Side-chain edits in a minibinder against a type 1 glutamine amidotransferase

The target was a type 1 glutamine amidotransferase from a Solirubrobacterales bacterium.

Target sequence: MRILVLEHEPGAPTALLADWAASRDHDLDVVAVPALERWPELSEVDALVSLGSERSIHASPEGWIGEEIEFLRTAHGFEVPILGICFGGQALSRALGGSIGAEEKPEVAWRLISSLDPGLISPGPWFFWHEDLFTLPPGARLLAGTEWRTVAFTAGETGVGVQFHPEVDGDLARYWIELGRAKLESYGLDIAALEAEVERHAPGARAYAFDLFDRIAEWWGVRSPPIALR

Starting binder sequence: MSKRDKLIIEKIREKAKERNIEATDEEIEETFKYVKEQKEQSDDDDDDDDDDDEEEEEMKNIVKLAVAVLVDMKLEQEEKQQ

Backbone model:
């Protein structure tokens, strides 16, 4: 597949998505959305992935946020496969009529999820790092939740949104903790416990990520010939 | 409405109270029905070979998801109020 990746900042890169794509002979075309002067043609894209961001759809004034939301709405309307990760899941939800809320404090943890479709999205555990949340857009299928919120949905036969970060490996998680240490401390989060969770879950992160990305690509292939399964 | 359905709805109500979510009985029932419908769409066979442990775990999952959807509903209501 030719996969267009919407990157919003250097600190939230493709990570395990790039490793997966290389392993499955997919081509990633990574664009820095804040620096885009022109949006790519959808006719030259087999799938889209929108990554995370420190920006808030509700609070950030940047015009590229509104442009991306419109781009995702258009892409979904043409039935282009889309995976939205964290911020990207929120942008996809907003594009399709969902709501975005703010949490009182960041959710930073590995958590099991309650999945309605374990064949598409396993219970995990999955890595959560977010301060905003999305609702299910109108007509979306609920995929998964926790006792606190919905965390995954499908929209039509081509859209997938997740609130967690399947692409984050141990190195990126350690980097995020170090970069955000002061903020995590200000919310009273137990950083030593979080670091221990990184060490516990990092060895399995690649396998969980590859399994999820394979299942999503296979799910998209119901509408197109599967090319990722070679 | 079955005894099982009534028990699940009561557990949803209890969880919503624990989390200080203001919800009417109608909202709680709507959320339960929605999750039940979503679960039925995901099941391709209706089997009766469930054991008691599977039924208990399934009920806990339905309660969790229903409370999560109730949170979504409340967030959407707040947004409409601006």
């Amino acid at each position: 597949m030719r996969i267009l990746v919407l990157e919003h900042e250097p600190g939230a890169p493709t990570a395990l998505l790039a490793d997966w794509a290389a392993s499955r002979d997919h081509d990633l075309d990574v664009v820095a959305v804040p620096a885009l002067e022109r949006w790519p043609e959808l006719s030259e894209v087999d799938a889209l992935v929108s990554l995370g961001s420190e920006r808030s759809i509700h609070a950030s004034p940047e015009g590229w946020i509104g442009e991306e939301i419109e781009f995702l709405r258009t892409a979904h309307g043409f039935e282009v496969p889309i995976l939205g990760i964290c911020f990207g899941g929120q942008a996809l939800s907003r594009a399709l009529g969902g709501s975005i809320g703010a949490e009182e404090k960041p959710e930073v943890a590995w958590r099991l999820i309650s999945s309605l479709d374990p064949g598409l999205i396993s219970p995990g555990p999955w890595f959560f790092w977010h301060e905003d949340l999305f609702t299910l857009p109108p007509g979306a299928r609920l995929l998964a939740g926790t006792e606190w919120r919905t965390v995954a949905f499908t929209a039509g036969e081509t859209g997938v949104g997740v609130q967690f970060h399947p692409e984050v490996d141990g190195d990126l998680a350690r980097y995020w903790i170090e970069l955000g240490r002061a903020k995590l401390e200000s919310y009273g989060l137990d950083i030593a416990a979080l670091e221990a969770e990184v060490e516990r879950h990092a060895p399995g992160a690649r396998a969980y990520a590859f399994d999820l990305f394979d299942r999503i690509a296979e799910w998209w292939g119901v509408r197109s010939p599967p090319i990722a399964l070679r | 409405m079955s005894k099982r359905d009534k028990l699940i709805i009561e557990k949803i109500r209890e969880k919503a109270k624990e989390r200080n979510i203001e919800a009417t009985d109608e909202e709680i029932e709507e959320t339960f029905k929605y999750v039940k419908e979503q679960k039925e769409q995901s099941d391709d066979d209706d089997d009766d070979d469930d054991d008691d442990d599977e039924e208990e775990e399934e009920m806990k999952n339905i309660v969790k998801l229903a409370v999560a959807v109730l949170v979504d509903m409340k967030l959407e209501q707040e947004e409409k109020q601006q």

All structures and changes in binding described here were predicted by computer, and none was measured experimentally.

1. S42Y was predicted to bind about as well as the starting design, which remained the template, the design on which further edits were made. In helix 2 of the binder, Ser42 had hydrogen-bonded to the backbone of target Leu116. Tyrosine instead lay against target Leu116, Asp117 and Leu143 and bonded to the Leu142 backbone. Binder Tyr34 lost its bond to target Ala140, perhaps offsetting these gains.

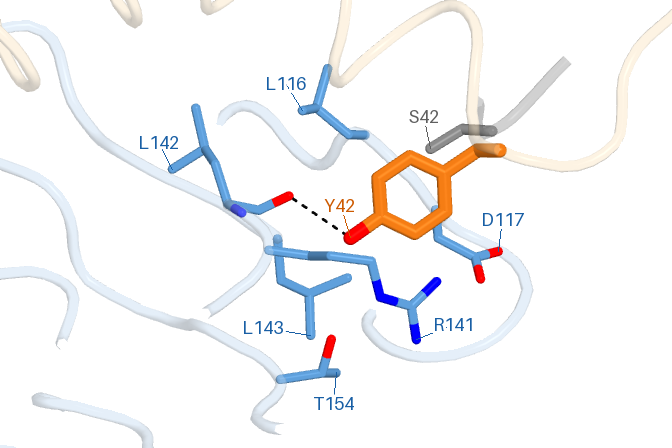
S42Y is shown with the old side chain in gray, the new one in orange and target residues, including Leu116, Asp117 and Leu142, in blue. Only one of the repeated predictions is pictured each time, with dashes for its possible hydrogen bonds; the text follows the consensus of the predictions, so the two can differ.

2. E76L+E79N, in helix 3, was predicted to bind worse. Leucine still touched target Thr135 but could not hydrogen-bond to it as binder Glu76 had. Asparagine stayed against target Ser99, without the bond to that residue or the salt bridge to target Arg94 made by binder Glu79. Lost polar contacts were a plausible cause, although the edits were not separated.

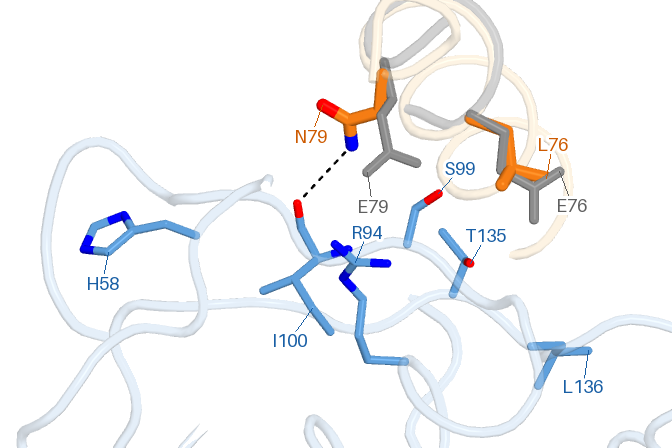
E76L+E79N is shown with target Arg94, Ser99 and Thr135.

3. The candidate S42W+D72Y was predicted to bind far worse, and it could not be placed reliably on the target. Binder Asp72, in helix 3, had hydrogen-bonded to target Thr150 and the Leu136 backbone. An aromatic ring may have been too large for that polar site, but the tryptophan in helix 2 could also have contributed.

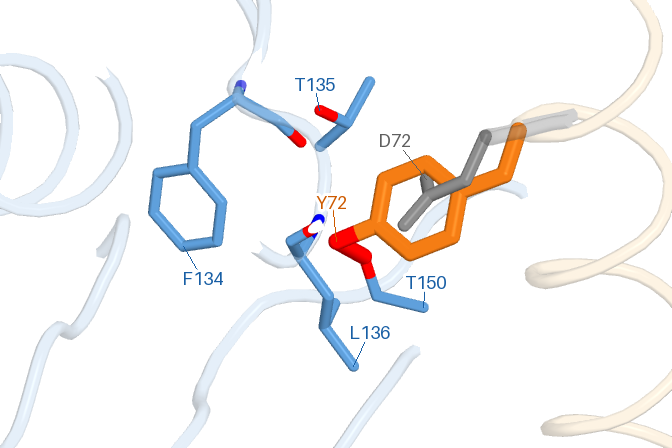
D72Y is shown with target Phe134, Thr135, Leu136 and Thr150.

4. With Y34R+V35A, both in helix 2, predicted binding was much worse, and no dependable arrangement of the complex emerged. Binder Tyr34 had rested on target Leu136 and Leu142, while binder Val35 had only grazed Leu142. Introducing a charge and trimming a nonpolar neighbour probably suited this hydrophobic patch poorly.

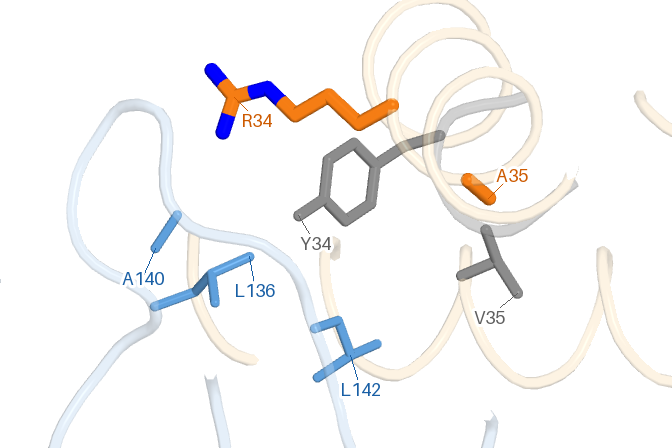
Y34R+V35A is shown with target Leu136, Ala140 and Leu142.

5. V35K+L65D was predicted to bind far worse, leaving the binder's position uncertain. In helix 3, binder Leu65 had nestled against target Ser114, Leu116, Leu142 and Gly145. Burying a carboxylate among leucines is generally costly, which offered a likely explanation, though the accompanying lysine could not be excluded.

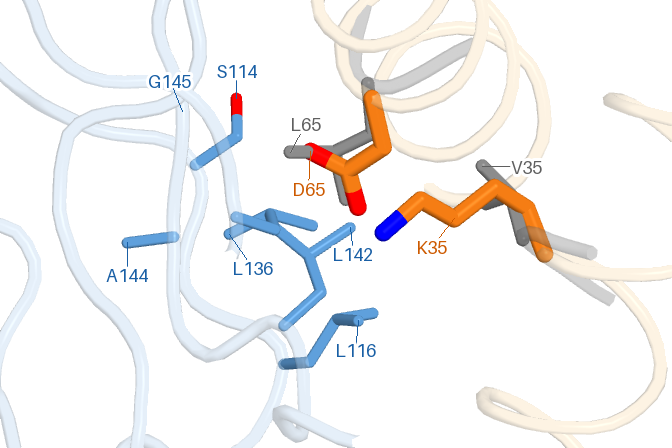
V35K+L65D is shown laid onto the earlier design's pose, with target Ser114, Leu116, Leu142 and Gly145.

6. L75W was predicted to bind better and became the template. Binder Leu75, late in helix 3, had touched target Gly101 and Thr135. Tryptophan kept these contacts and extended over target Ser99, Ile100 and Leu133, suggesting that its broad ring covered the surface around the glycine more fully. Binder Glu76 also gained a hydrogen bond to target Ser99, while binder Tyr34 and Asp72 lost their bonds to the target backbone.

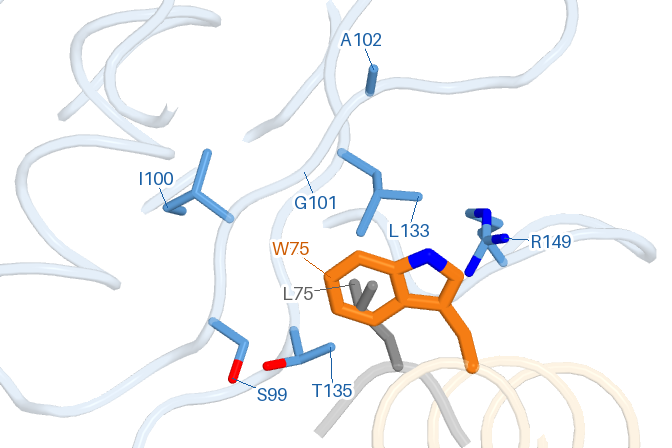
L75W is shown with target Ser99, Ile100, Gly101, Leu133 and Thr135.

7. Against this template, R19L+A68V was predicted to bind far worse. In helix 1, leucine preserved the contact of binder Arg19 with target Trp148 but not its hydrogen bond to the Glu147 backbone. In helix 3, valine met target Arg149 and Thr150, as binder Ala68 had, and also reached Trp148. Binder Gln38 lost its hold on target Leu142, so the branched valine may have shifted the helices, though either edit could have been responsible.

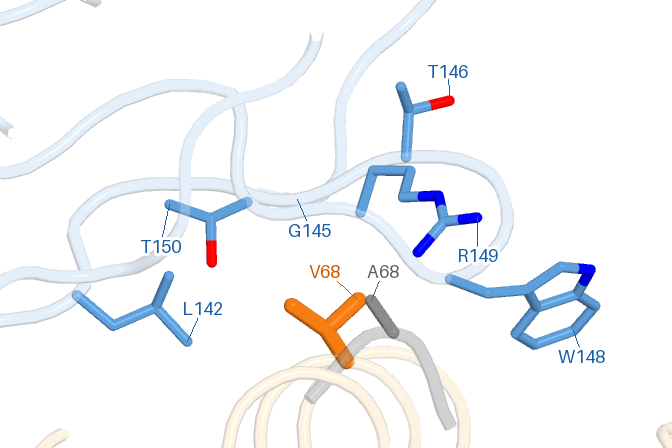
A68V is shown with target Trp148, Arg149 and Thr150.

8. Worse binding was predicted for Y34H. Binder Tyr34 by then only brushed target Leu136, Ala140 and Leu142, and histidine made no lasting contact. Other contacts shifted, with binder Gln38 leaning on target Arg141 instead of Leu142. The tyrosine may have helped to position helix 2, since its own faint contacts hardly explained the decline.

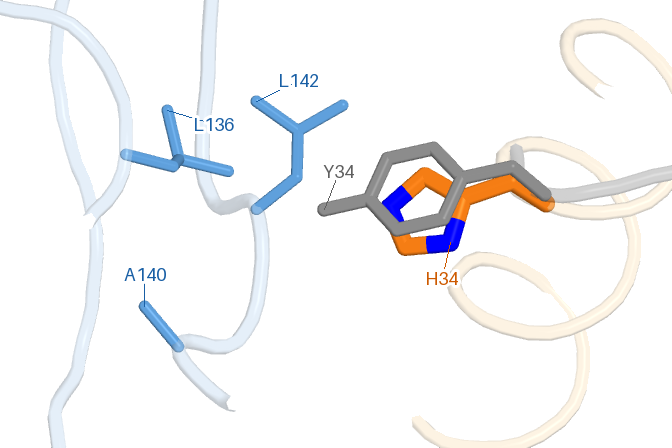
Y34H is shown with target Leu136, Ala140 and Leu142.

9. The single edit A68Q gave a candidate predicted to bind far worse, with no trustworthy placement on the target. The methyl group of binder Ala68 had fitted against target Arg149 and Thr150. Helix 3 probably approached this loop too closely to admit a longer side chain, a reading consistent with the earlier valine.

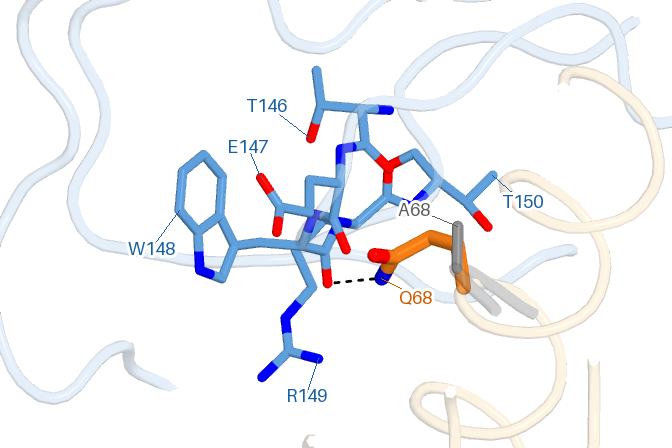
A68Q is shown with the target loop from Thr146 to Thr150.

10. K64D+V71R was predicted to bind better, and both helix 3 edits joined L75W in the template. Binder Val71 had scarcely reached target Trp148 and Arg149, whereas arginine lay along both and hydrogen-bonded to the Trp148 backbone. Binder Lys64 had skimmed target Ser114 and Thr146, and aspartate sat against target Glu147 despite their like charges. The arginine seemed the likelier source of the gain, but neither edit was tested alone.

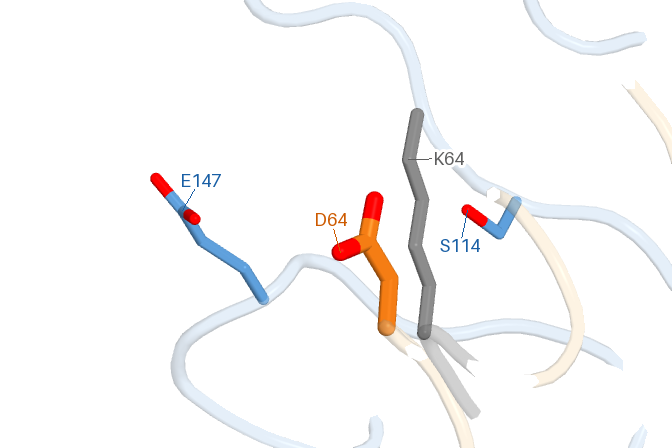
K64D is shown with target Ser114 and Glu147.

11. K15L+D72E left predicted binding essentially unchanged and was not retained. In helix 1, the salt bridge from binder Lys15 to target Glu147 gave way to simple contact by leucine. Glutamate lost the salt bridge from binder Asp72 to target Arg149, but kept a hydrogen bond to target Thr150 and added one to the Leu136 backbone. These exchanges may have roughly balanced.

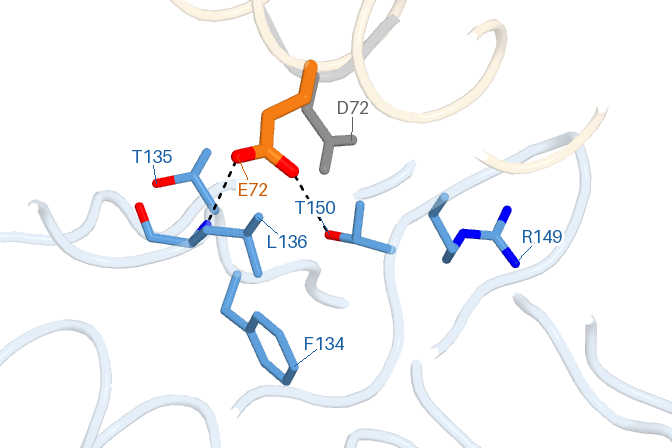
D72E is shown with target Thr135, Leu136, Arg149 and Thr150.

12. For S42N+A68E, the prediction was far worse binding, and the complex was too uncertain to reveal new contacts. Binder Ser42 had rested on target Leu116, and binder Ala68 on target Arg149 and Thr150. Glutamate might have paired with that arginine, but the outcome resembled that of A68Q and again suggested crowding.

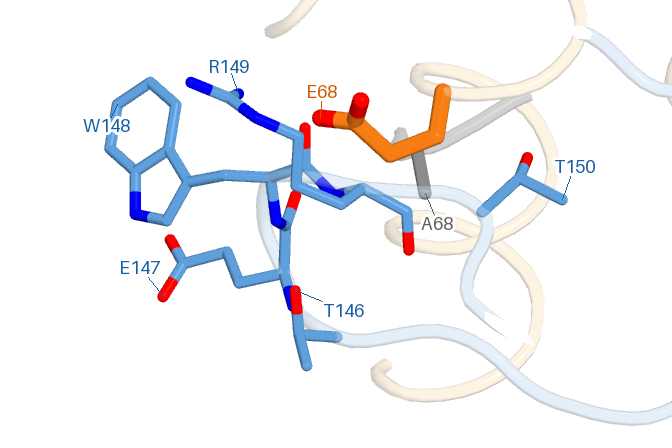
A68E is shown with target Glu147, Trp148, Arg149 and Thr150.

13. D64T+W75R was predicted to bind worse. Threonine removed the like charge beside target Glu147 and also touched target Ser114 and Thr146. Arginine, however, made only glancing contact with the surface that binder Trp75 had covered, and binder Asp72 lost its salt bridge to target Arg149. Losing the ring probably outweighed any relief of repulsion.

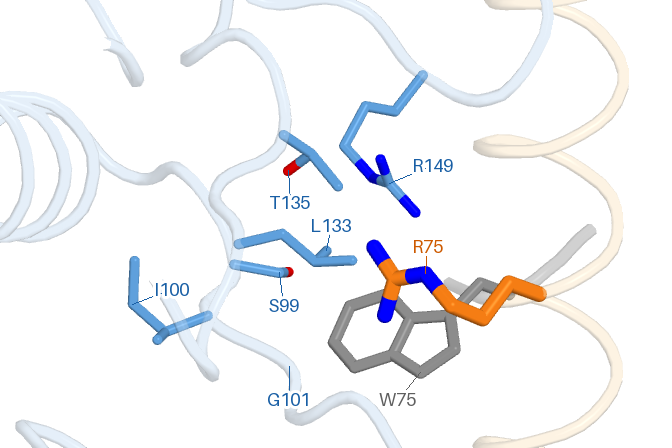
W75R is shown with target Ser99, Ile100, Gly101, Leu133 and Thr135.

14. E76L was predicted to bind much like the template, which was kept. Binder Glu76 had hydrogen-bonded to target Ser99 and Thr135, while leucine hardly reached Ser99. Those bonds therefore appeared dispensable. This pointed to E79N as the cause of the decline in candidate 2, although the template had since changed.

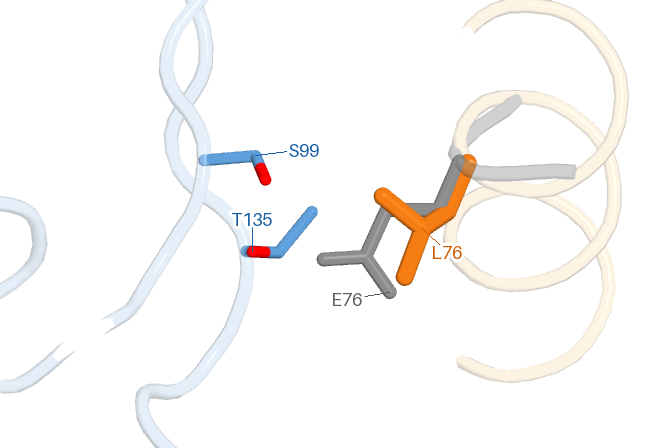
E76L is shown with target Ser99 and Thr135.

15. Q38S, in helix 2, made no appreciable difference to predicted binding and was not carried forward. Like binder Gln38, serine touched target Leu142 and hydrogen-bonded to its backbone, while binder Tyr34 gained bonds to the target backbone at Ala140 and Leu142. A shorter polar side chain could apparently serve the same role.

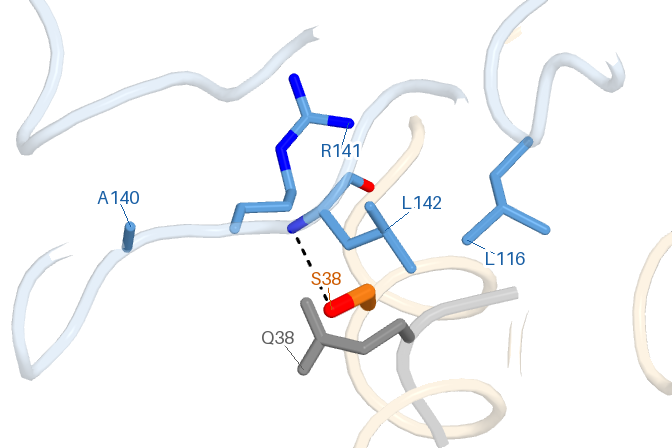
Q38S is shown with target Leu116, Ala140, Arg141 and Leu142.

16. The candidate S42N+L65V was predicted to bind about equally well, so the template stood. Asparagine exchanged the contact of binder Ser42 with target Leu116 for contacts with Asp117 and Arg141, hydrogen-bonding to Arg141 and the Leu142 backbone. Valine, like binder Leu65, met target Ser114 and Leu116, but touched Leu142 in place of Ala144 and Gly145. A smaller hydrophobic residue thus seemed acceptable, and the tolerance of S42N here further implicated A68E in candidate 12.

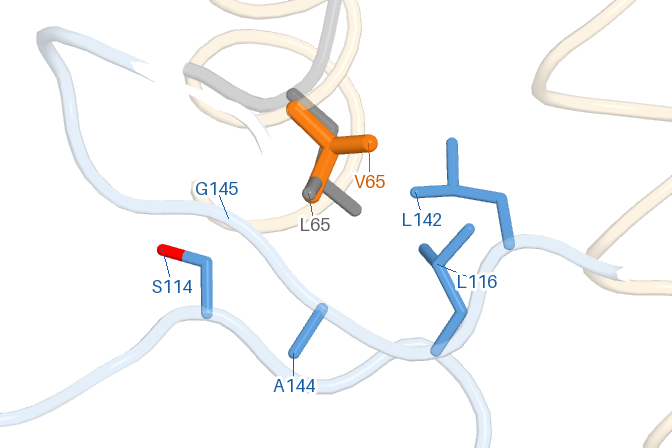
L65V is shown with target Ser114, Leu116, Leu142, Ala144 and Gly145.

17. Far worse binding was predicted for K15A+E76N. Alanine lost the salt bridge from binder Lys15 to target Glu147 and, unlike the earlier leucine, kept no steady contact. Asparagine retained the bonds of binder Glu76 to target Ser99 and Thr135 and added others to the target backbone. Meanwhile, binder Trp75 withdrew from target Ser99 and Ile100, and binder Asp72 lost its salt bridge to target Arg149. These losses may have outweighed the new bonds, but could not be assigned to one edit.

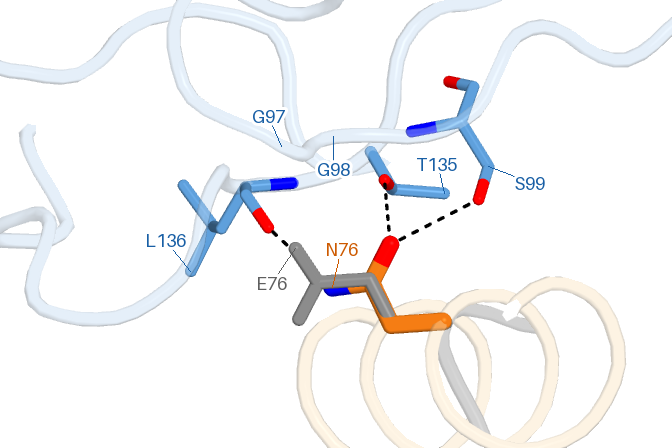
E76N is shown with target Ser99, Thr135 and Leu136, with the old binder laid onto the new pose.

18. Y34F+V35K was predicted to bind much worse. Both original binder residues had touched the target only lightly; phenylalanine still grazed target Leu142, and lysine found no stable partner. Binder Lys39 and Ala68 lost contact with target Leu116 and Thr150, respectively, and binder Arg71 came near the like-charged target Arg149. Contacts at the edited positions did not explain so large a decline.

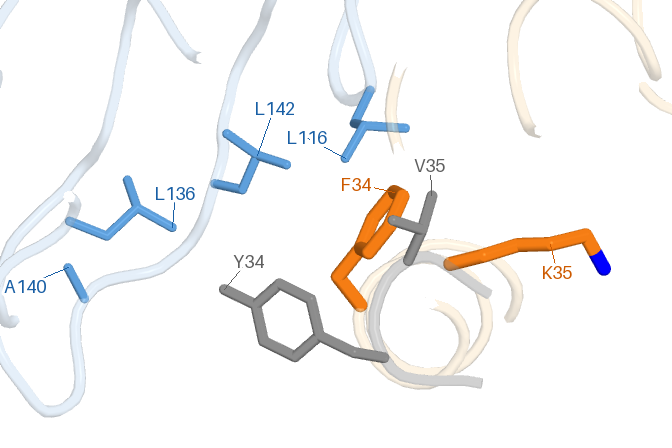
Y34F+V35K is shown with target Leu116, Leu136, Ala140 and Leu142.

The best design overall was candidate 10, which carried K64D+V71R+L75W. Its interface was modelled with confidence, and it was predicted to bind far better than the starting design.

Final binder sequence: MSKRDKLIIEKIREKAKERNIEATDEEIEETFKYVKEQKEQSDDDDDDDDDDDEEEEEMKNIVDLAVAVLRDMKWEQEEKQQ

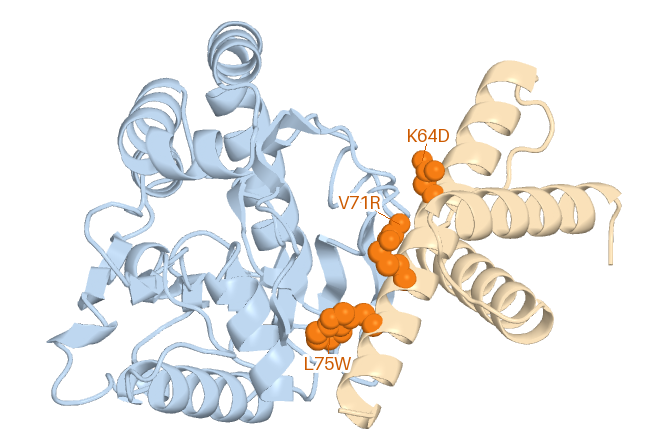
The whole final complex is shown with the target in pale blue, the binder in pale orange and the side chains changed by K64D+V71R+L75W as orange spheres.

The predictions favored an interface carried mainly by helix 3 of the binder. The clearest preferences, each supported by a single edit, were a broad aromatic ring at position 75, over target Gly101 and Leu133, and a small alanine at 68, against target Arg149 and Thr150. Paired edits suggested a hydrophobic residue at 65 beside target Leu116, an acidic residue at 72 near target Thr150, and arginine at 71 along target Trp148, accompanied by aspartate at 64.

In the supporting helices, the predictions favored keeping binder Tyr34 and Val35, a polar residue at 38 able to bond to the backbone of target Leu142, and side chains at 15 and 19 long enough to reach target Glu147, with which Lys15 and Arg19 formed salt bridges in the final design. Binder positions 42 and 76 tolerated some variation without gain. The changes to avoid were added bulk at 68 and histidine at 34 and, on the weaker evidence of paired edits, a charge at 35 or 65, an aromatic ring at 72 and arginine at 75.